# Substitutions in a minibinder against a cobalamin-dependent protein

A histidine, the only one in the site, sits on a helix beside a β-strand of the target, a cobalamin-dependent protein from Flavobacteriaceae. The sequence used here may be a single domain of it.

Target sequence: MYNSKLKNDDSYKKAQKLADVFAEQDGRRPRIMISKMKQDYLVQNTKVLATTFAHIGFDVDIAPLFETPQEITKQAIENDVHILSLSVSATNYKILIPQVISGLKKYGREDIMIIVGSTIPKQDYKFLFDAGVATIFNPDEDINKTAIEILTILVGL

Starting minibinder, 63 residues: SNRRRHRIRFSAREPGGEIPDIILDEEVDLDSPEEVQAFKRAFDPAEARYIALHEAYERARAA

Predicted complex (target, then binder):
């Protein structure tokens, strides 16, 4: 199912308006990089995320599988993204996500917003937010809501 | 369609490379099922090729 049915959703229209406001303020479209961990699931999930964010008005970069935290960090910086969406395996996210955040800090790019698009146990939310994650979302739900949330932050700054 | 063409880009630095590359850069009419499927058919081989380059680089570095 592609996203044409969703374009009349009130959340979708709100997200589009915010993307347009950000683009006018910033001088370019909001740019999101989607990082993925598993080829089989991520291929299906990644294309849905990519088309949904693009339909809202983001420029979308898709990262390949199996990049190290260092490679993800470099690519986000070199593509000059506004947002880096991380989809990581449940067993090692508490190692990988801080490594990406530390890498962005090392290169003076803490301005790149980190969001996490994975199922995370609620007991680990505080750890991730304290490490610097802006929001955690379920990629199978609420993508328009996530876009509203991140764009609201970006426009307010 | 309202002339809605949406930019989706698969861009990556090759492992060990200095210059970031745009591997795939598509403008897609997301209201067209045919164009959505064409995007998927273009994306899967492009991703596979980048993964193969990454794996070859890791093998060479581990040797």
């Amino acid at each position: 199912m592609y996203n044409s049915k969703l374009k009349n959703d009130d959340s979708y229209k709100k997200a589009q308006k915010l993307a347009d406001v950000f683009a006018e303020q910033d001088g370019r479209r909001p740019r999101i990089m989607i990082s993925k961990m598993k080829q089989d699931y991520l291929v299906q999930n990644t294309k849905v995320l990519a088309t949904t964010f693009a339909h809202i008005g983001f420029d979308v970069d898709i990262a390949p599988l199996f990049e190290t935290p260092q490679e993800i960090t470099k690519q986000a910086i070199e593509n000059d993204v506004h947002i880096l969406s991380l989809s990581v395996s449940a067993t090692n996210y508490k190692i990988l996500i801080p490594q990406v955040i530390s890498g962005l800090k090392k290169y003076g790019r803490e301005d790149i917003m980190i969001i996490v698009g994975s199922t995370i146990p609620k007991q680990d939310y505080k750890f991730l937010f304290d490490a610097g994650v802006a929001t955690i979302f379920n990629p199978d739900e609420d993508i328009n809501k996530t876009a509203i949330e991140i764009l609201t932050i970006l426009v307010g700054l | 369609s309202n002339r809605r063409r949406h930019r989706i880009r698969f861009s990556a630095r090759e492992p060990g490379g200095e210059i970031p590359d745009i591997i795939l850069d598509e403008e897609v009419d997301l209201d067209s099922p045919e164009e959505v499927q064409a995007f998927k058919r273009a994306f899967d081989p492009a991703e596979a090729r980048y993964i193969a380059l990454h794996e070859a680089y890791e093998r060479a570095r581990a040797a």

All structures were modeled and all outcomes computed, so every effect on binding is a prediction and none a measurement. Each variant was built on the best design so far, the incumbent, and compared with it. Substitutions are always in the binder, and target residues are marked as such.

## 1. F10→L, A12→V, K40→L, E58→L

Under F10→L and A12→V in the first strand, with K40→L and E58→L in the helix, the predicted interface became neither stronger nor weaker. Neither the starting design nor this more hydrophobic variant could be placed reliably on the target, so there were no contacts to compare. The starting design remained the incumbent.

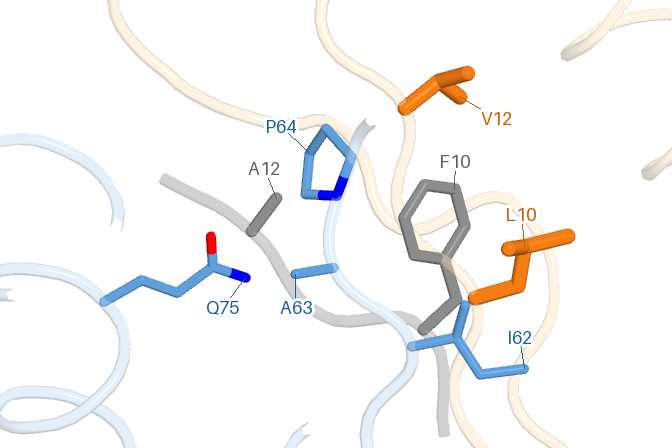
F10→L and A12→V near target I62, A63, P64 and Q75, with old side chains in gray, new ones in orange and target residues in blue. The close-ups each come from a single predicted structure, whose polar contacts are dashed; the description keeps to bonds found in a majority of the models.

## 2. R13→H, F39→I, D44→N, E47→Q

Relative to the incumbent, R13→H, F39→I, D44→N and E47→Q weakened the predicted association. They removed charges from the first strand and helix and took an aromatic ring off the helix. With both placements uncertain, contacts could not explain the decline, and the set was dropped.

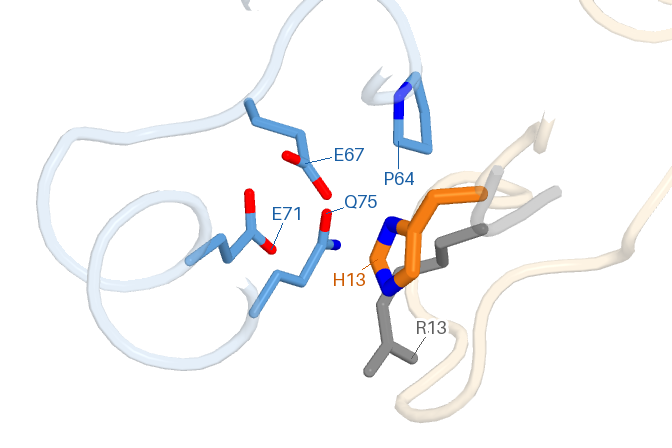
R13→H near target P64, E67, E71 and Q75, with the old binder laid onto the new pose.

## 3. K40→D, H54→N

The model suggested that K40→D and H54→N, both in the helix, enhanced recognition of the target. A well-defined complex appeared for the first time. D40 formed a salt bridge with target K47, while N54 lay against target L65 and F66 and hydrogen-bonded to the L65 backbone.

The old lysine may have repelled target K47. Leucine had removed that charge in variant 1 without benefit, which hints that the acid itself was useful, though neither substitution here was tested alone. This variant became the incumbent.

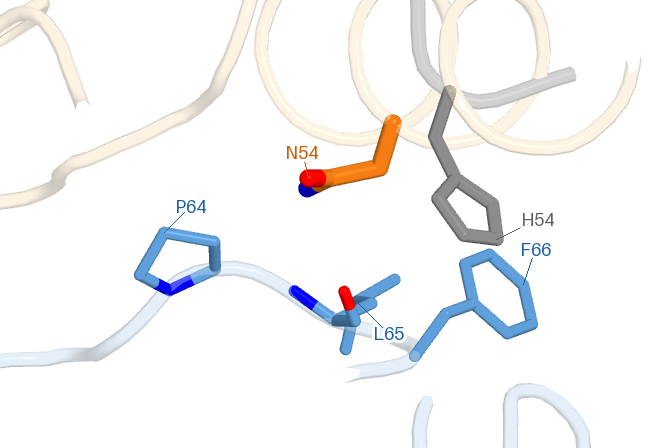
H54→N beside target P64, L65 and F66, with the old binder laid onto the new pose.

## 4. H6→S, L24→V, E47→L, L53→I

For H6→S, L24→V, E47→L and L53→I, the predicted outcome was a large gain of affinity. In the first strand, H6 had rested against target A54 and H55, and the smaller S6 kept the A54 contact while hydrogen-bonding to H55. In the helix, E47 had only grazed target T46, whereas L47 made a hydrophobic contact with target L42. Positions 24 and 53 had no lasting target contact before or after.

The binder also settled differently. I8 reached target V60 and I62, and R4 bonded to the backbone of target I56, while S11 and P20 left target P64 and R13 lost its salt bridge with target E67. The smaller residue at 6 may have let the strand seat more closely, but the credit belonged to the whole set, which was carried forward.

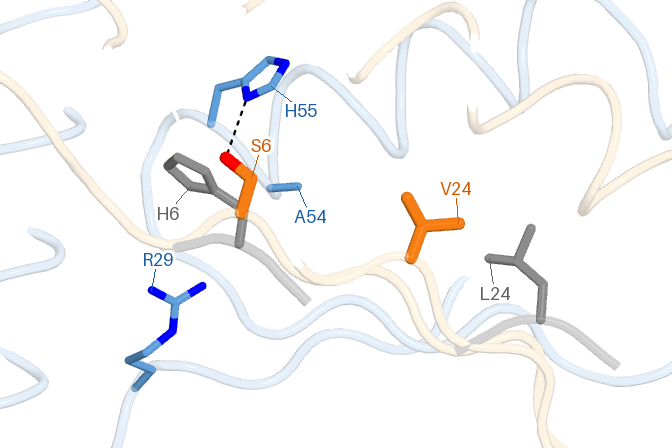
H6→S and L24→V, shown with target R29, A54 and H55.

## 5. I8→W, R9→K, R13→K

Once I8→W, R9→K and R13→K were made in the first strand, the modeled interaction was undermined. I8 had fitted among target A50, T51, A54, V60 and I62, but tryptophan reached only V60, probably being too bulky for the space between helix and strand. K9 kept the backbone pairing but lost the salt bridge with target D61. K13 traded a hydrogen bond to the target L65 backbone for a salt bridge with target E71. The incumbent stayed.

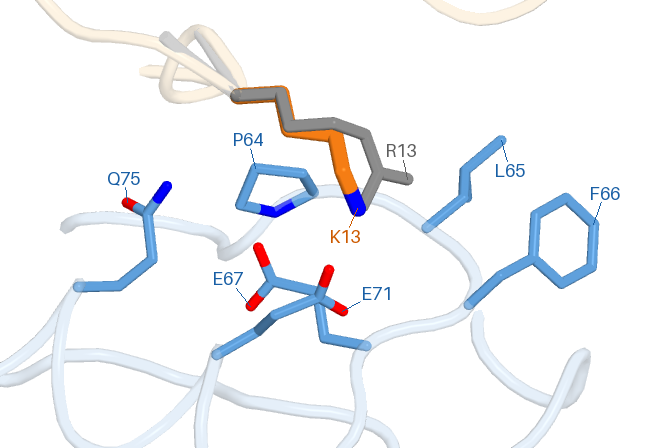
R13→K among target P64, L65, F66, E67, E71 and Q75.

## 6. L47→M, I51→F

The L47→M, I51→F variant's affinity was estimated to be lower than the incumbent's. Both helix residues had leaned on target L42. Methionine moved to target V43 and T46, and phenylalanine to target V43 and L65. Meanwhile S11, A12 and R13 lost hydrogen bonds to target N79, Q75 and L65, respectively. The longer side chains may have nudged the binder out of position, and neither was kept.

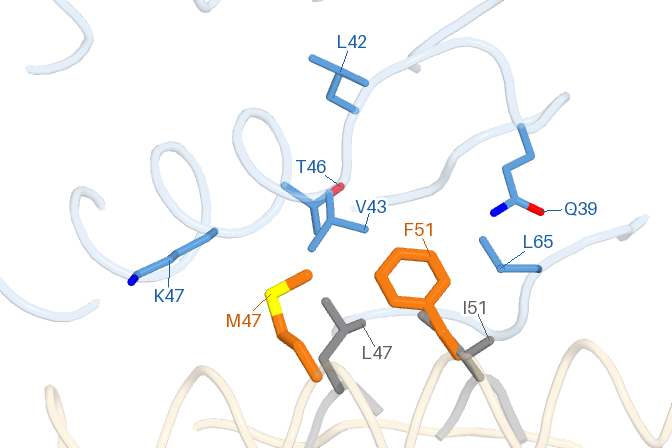
I51→F and L47→M near target L42, V43, T46 and L65.

## 7. P15→V, F39→Y

Under P15→V and F39→Y, the predicted interface stayed about as strong as before. The loop proline had only brushed target E78, and valine found no stable partner. In the helix, tyrosine preserved the phenylalanine's contact with target H55 and added T51, suggesting that either ring suited this spot. The incumbent was unchanged.

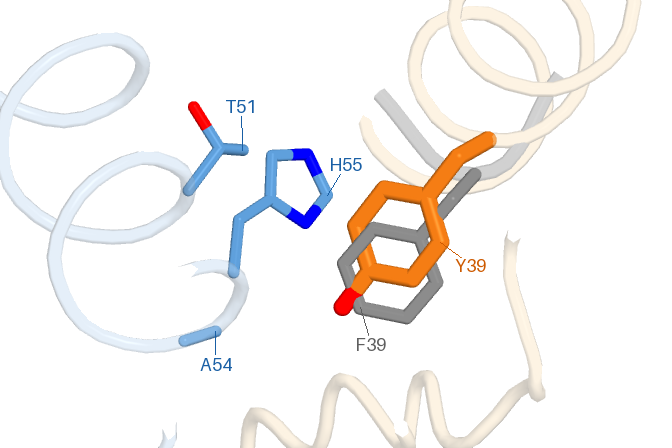
F39→Y beside target T51, A54 and H55.

## 8. R5→L, F39→H, L47→I, Y50→L

Relative to the incumbent, R5→L, F39→H, L47→I and Y50→L greatly weakened the predicted association. Y50 had stretched from the helix across target I62, A63 and P64, hydrogen-bonding to the backbone there. Leucine, shorter and lacking a hydroxyl, scarcely reached I62.

I47 lost target L42, H39 hydrogen-bonded to target H55 where phenylalanine had packed, and L5 kept the backbone bond to target R29. S6 also came away from target A54 and H55. Losing the tyrosine was a plausible main cause, though it was not isolated. The set was discarded.

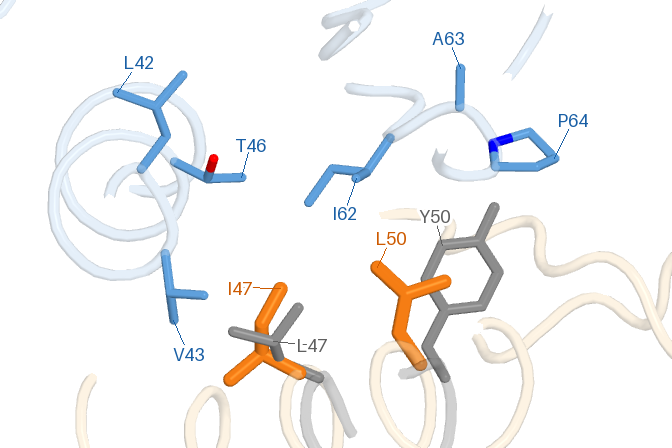
Y50→L and L47→I near target L42, T46, I62, A63 and P64.

## 9. R4→A, R13→S, D40→N, F43→N

The model suggested that R4→A, R13→S, D40→N and F43→N severely hindered recognition, and it no longer found a dependable complex. At opposite ends of the first strand, R4 had formed a salt bridge with target D20 and R13 had bonded to the target L65 backbone. In the helix, D40 had hydrogen-bonded to target H55, and F43 had covered target T46, K47, A50 and T51. Removing charges and a broad hydrophobic contact together left the cause unresolved. Nothing was carried forward.

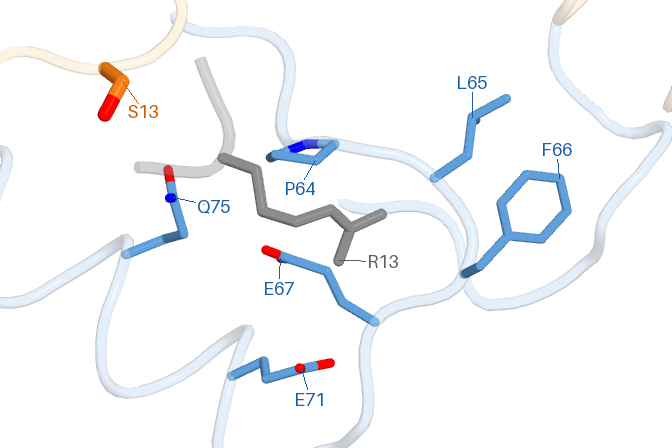
R13→S near target P64, L65, E67 and Q75, with the variant laid onto the earlier design's pose.

## 10. R9→D, I51→N

For R9→D and I51→N, the predicted outcome was essentially no change in affinity. R9 had formed a salt bridge with target D61 while sitting near the like charge of target R31. Aspartate instead sat near the like charge of D61, yet the backbone bonds to target V60 and I62 survived. N51 gave up target L42 and only skimmed L65.

Strand pairing seemed to matter more than charge at position 9, although a new salt bridge from R5 to target D59 may have compensated. The incumbent stood.

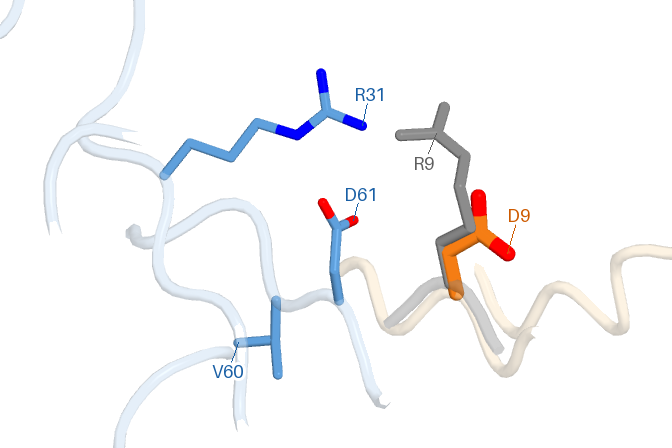
R9→D beside target R31, V60 and D61.

## 11. R4→M, R5→Q, R13→M, D44→E

Once R4→M, R5→Q, R13→M and D44→E were made, the modeled interaction weakened. M4 lay against target H55 and G57, giving up arginine's salt bridge with target D20 and hydrogen bond to the I56 backbone. M13 still touched target P64 but lost the bonds to L65 and Q75. Q5 kept the backbone bond to target R29, and E44 kept the salt bridge with target K47. The lost polar contacts at 4 and 13 were thus the likelier causes, and the variant was set aside.

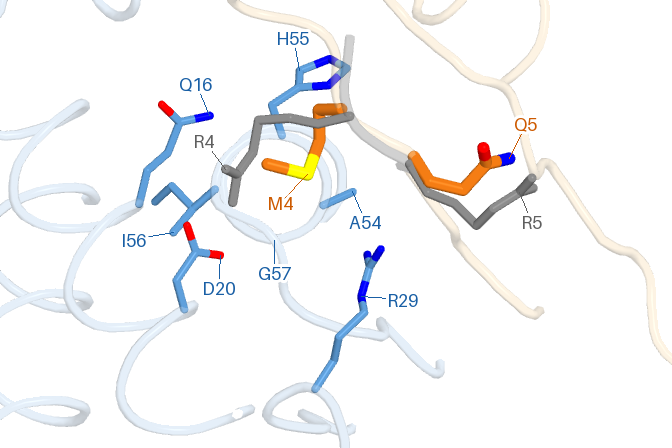
R4→M and R5→Q near target Q16, D20, R29, H55, I56 and G57.

## 12. R4→M, F10→E, R13→P, L30→M

The affinity of the R4→M, F10→E, R13→P, L30→M variant was estimated to be far below the incumbent's, and its placement became uncertain. F10 had rested on target I62, a poor neighbor for a charged glutamate, and loop residue L30 had touched target H55. Proline, which lacks a backbone NH, may have distorted the strand's end, and the bridge from R4 to target D20 was again removed. None of these was adopted.

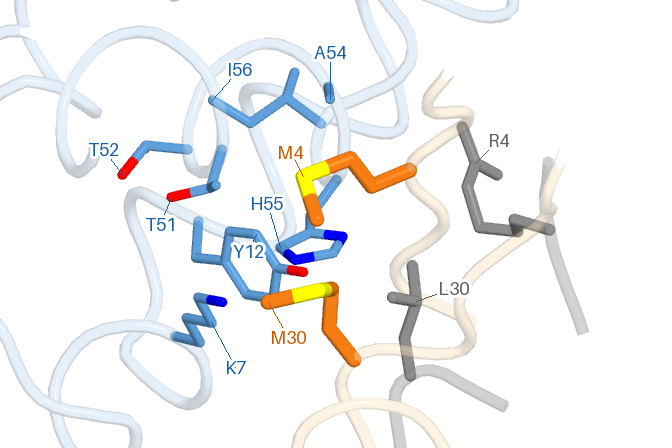
R4→M and L30→M near target K7, Y12, H55 and I56, with the variant laid onto the earlier design's pose.

## 13. S11→Y, R13→L

Under S11→Y and R13→L, the predicted interface neither strengthened nor weakened appreciably. Y11 retained serine's bonds to target I62 and N79, added one to target R31, and spread over target D61, A63 and P64. L13 kept only the P64 contact. At the strand's other end, bonds were rearranged, with R4 leaving the target I56 backbone and S6 switching from target H55 to the A54 and F58 backbone. Gains and losses may have canceled, and the incumbent remained.

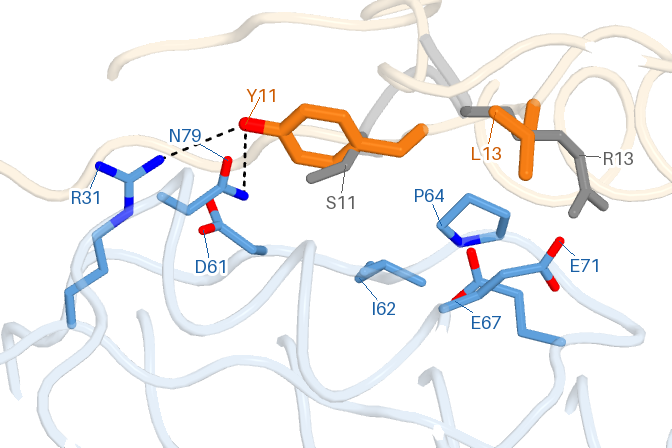
S11→Y and R13→L near target R31, D61, I62, P64 and N79.

## 14. D44→S, I51→D

Relative to the incumbent, D44→S and I51→D weakened the predicted association. Serine reduced the salt bridge with target K47 to a hydrogen bond. D51 left target L42 and placed a charge at the fringe of hydrophobic target V43 and L65. Since neutral asparagine had been tolerated there in variant 10, the new charge, the lost bridge or both were probably responsible. The pair was dropped.

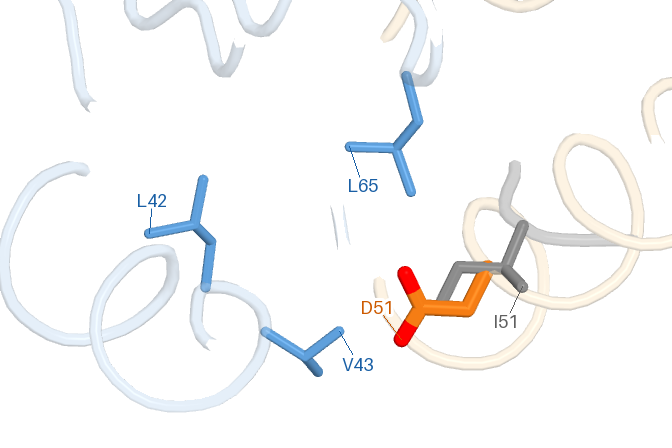
I51→D near target L42, V43 and L65.

## 15. A12→L, P15→D, I51→V

The model suggested that A12→L, P15→D and I51→V had little effect on recognition. L12 lost alanine's backbone bond to target Q75 and made only glancing contacts. Neither D15 nor V51 held on to the target, so the contact between I51 and target L42 again appeared dispensable. The incumbent was retained.

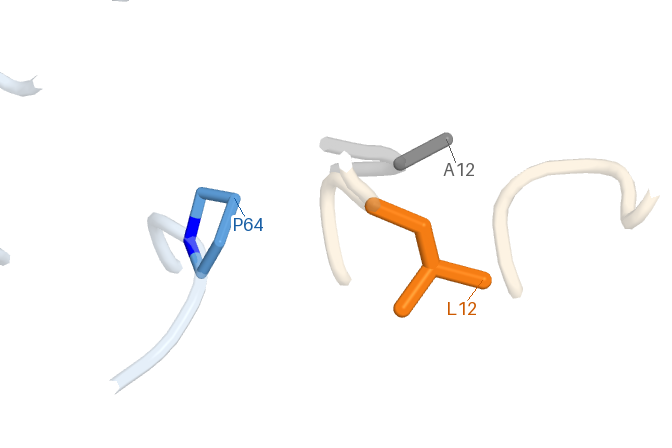
A12→L beside target P64.

## 16. R13→M, L30→V, F39→D, F43→P

For R13→M, L30→V, F39→D and F43→P, the predicted outcome was a large loss of affinity, with no reliable binding position. L30 and F39 had both lain against target H55, and F43 against the same target helix. The substitutions shrank that hydrophobic surface, added a charge to it and put a proline inside the binder's helix, besides removing R13. Any of these could have contributed, and all were discarded.

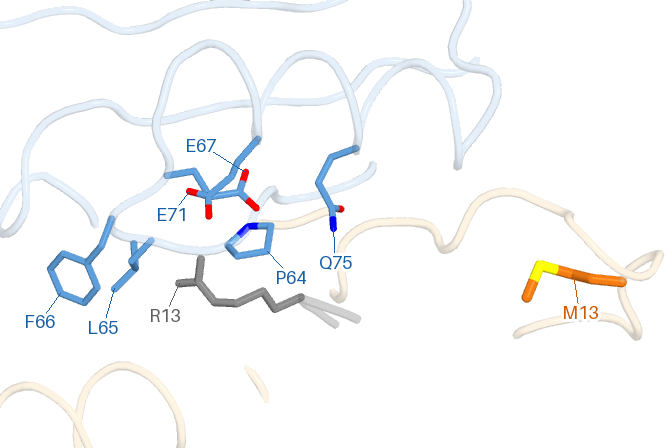
R13→M near target P64, L65, E67 and Q75, with the variant laid onto the earlier design's pose.

## 17. D40→Y, N54→H, E58→L

Once D40→Y, N54→H and E58→L were made in the helix, the modeled interaction was badly undermined. Y40 still touched target T51 and hydrogen-bonded to H55, but it lost the backbone bond to target K47 and removed a negative charge near that lysine. H54 reproduced asparagine's contacts with target P64 and L65, while L58 lost target F66.

The binder moved, and R4, R5 and S6 lost their bonds to target I56, R29 and H55, respectively. The bulky, uncharged residue at 40 was a reasonable suspect. The incumbent stayed.

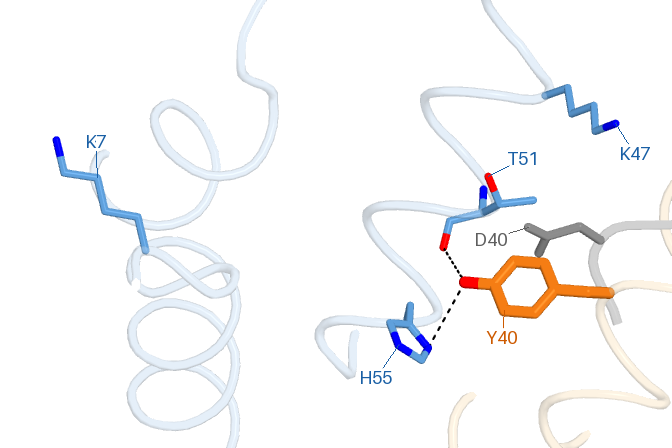
D40→Y among target K7, K47, T51 and H55.

## 18. S6→G, R9→Y, D40→F, L47→K

The affinity of the S6→G, R9→Y, D40→F, L47→K variant was estimated to be much lower than the incumbent's, and no trustworthy complex emerged. Glycine removed the hydroxyl that had bonded to target H55, and tyrosine could not form a salt bridge with target D61. Position 40 again exchanged its acid for a ring, and lysine brought a charge to the spot that had touched target L42. These effects could not be separated, and the variant was not kept.

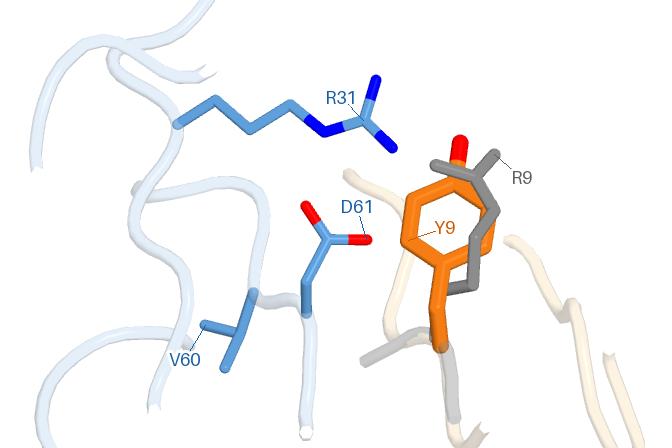
R9→Y beside target R31, V60 and D61.

## 19. R7→Y, P20→V, N54→H

Under R7→Y, P20→V and N54→H, the predicted interface became stronger. Y7 kept the backbone pairing with target V60 and laid its side chain against target D59. V20, in the second strand, stayed clear of the target as proline had. H54 touched target L65 and F66, without asparagine's bond to the L65 backbone.

R5 gained a salt bridge with target D59 and R9 a hydrogen bond to target N79, while S11 lost its bond to N79. The tyrosine may have helped organize the strand, but it was not tested alone. Histidine's return at 54 suggested that asparagine had not been essential. This variant became the incumbent.

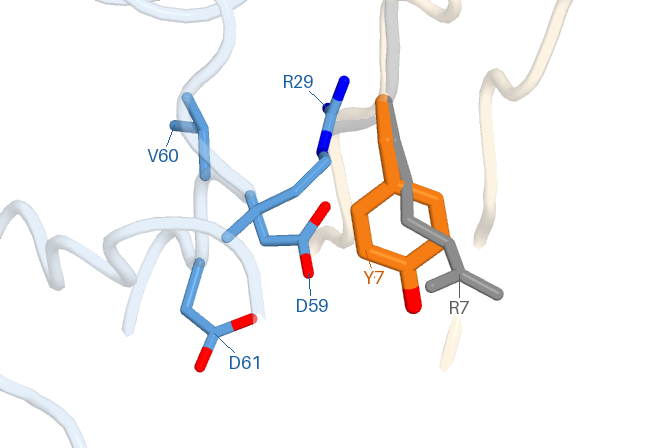
R7→Y beside target R29, D59, V60 and D61.

## The resulting design

Variant 19 was the best overall, with a confidently modeled interface and much stronger predicted binding than the start. It carried H6→S, R7→Y, P20→V, L24→V, K40→D, E47→L and L53→I, with position 54 back at its original histidine.

Final sequence: SNRRRSYIRFSAREPGGEIVDIIVDEEVDLDSPEEVQAFDRAFDPALARYIAIHEAYERARAA

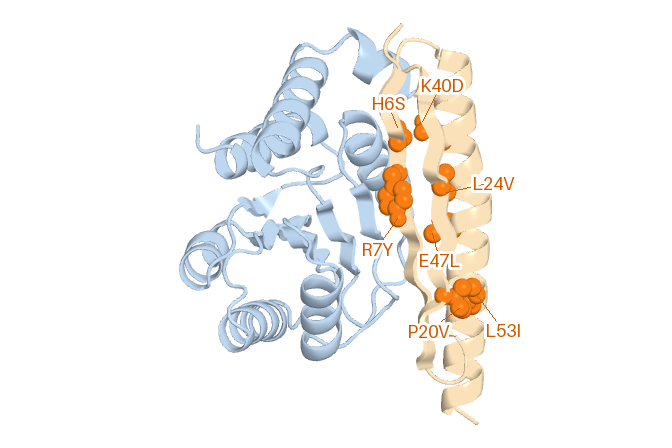
The whole final complex, with the target in pale blue, the binder in pale orange and side chains that differ from the start as orange spheres.

## What the predictions favored

The predictions favored a binder strand paired with target V60 and I62 through the backbone at positions 7, 9 and 11. Along it they favored arginine at 4 for target D20, a small polar residue at 6 for target H55, and a compact hydrophobic residue at 8 between the target's helix and strand. F10 rested on target I62, and Y7 on target D59.

On the binder's helix, the preferred pattern was acids at 40 and 44 near target K47, aromatic rings at 39 and 43 against target H55 and T46–T51, and tyrosine at 50 reaching the backbone around target A63 and L65. Positions 12, 15, 51 and 54 tolerated some variety, as did the charge at 9.

Predicted affinity fell in variants that removed R4, F43 or Y50, put tryptophan at 8, replaced D40 with an aromatic ring, placed a charge at 10, 39 or 51, swapped L47 for lysine, or introduced proline into the strand or helix. Because substitutions always came in groups, these are patterns to avoid, with the cost of each single change still uncertain.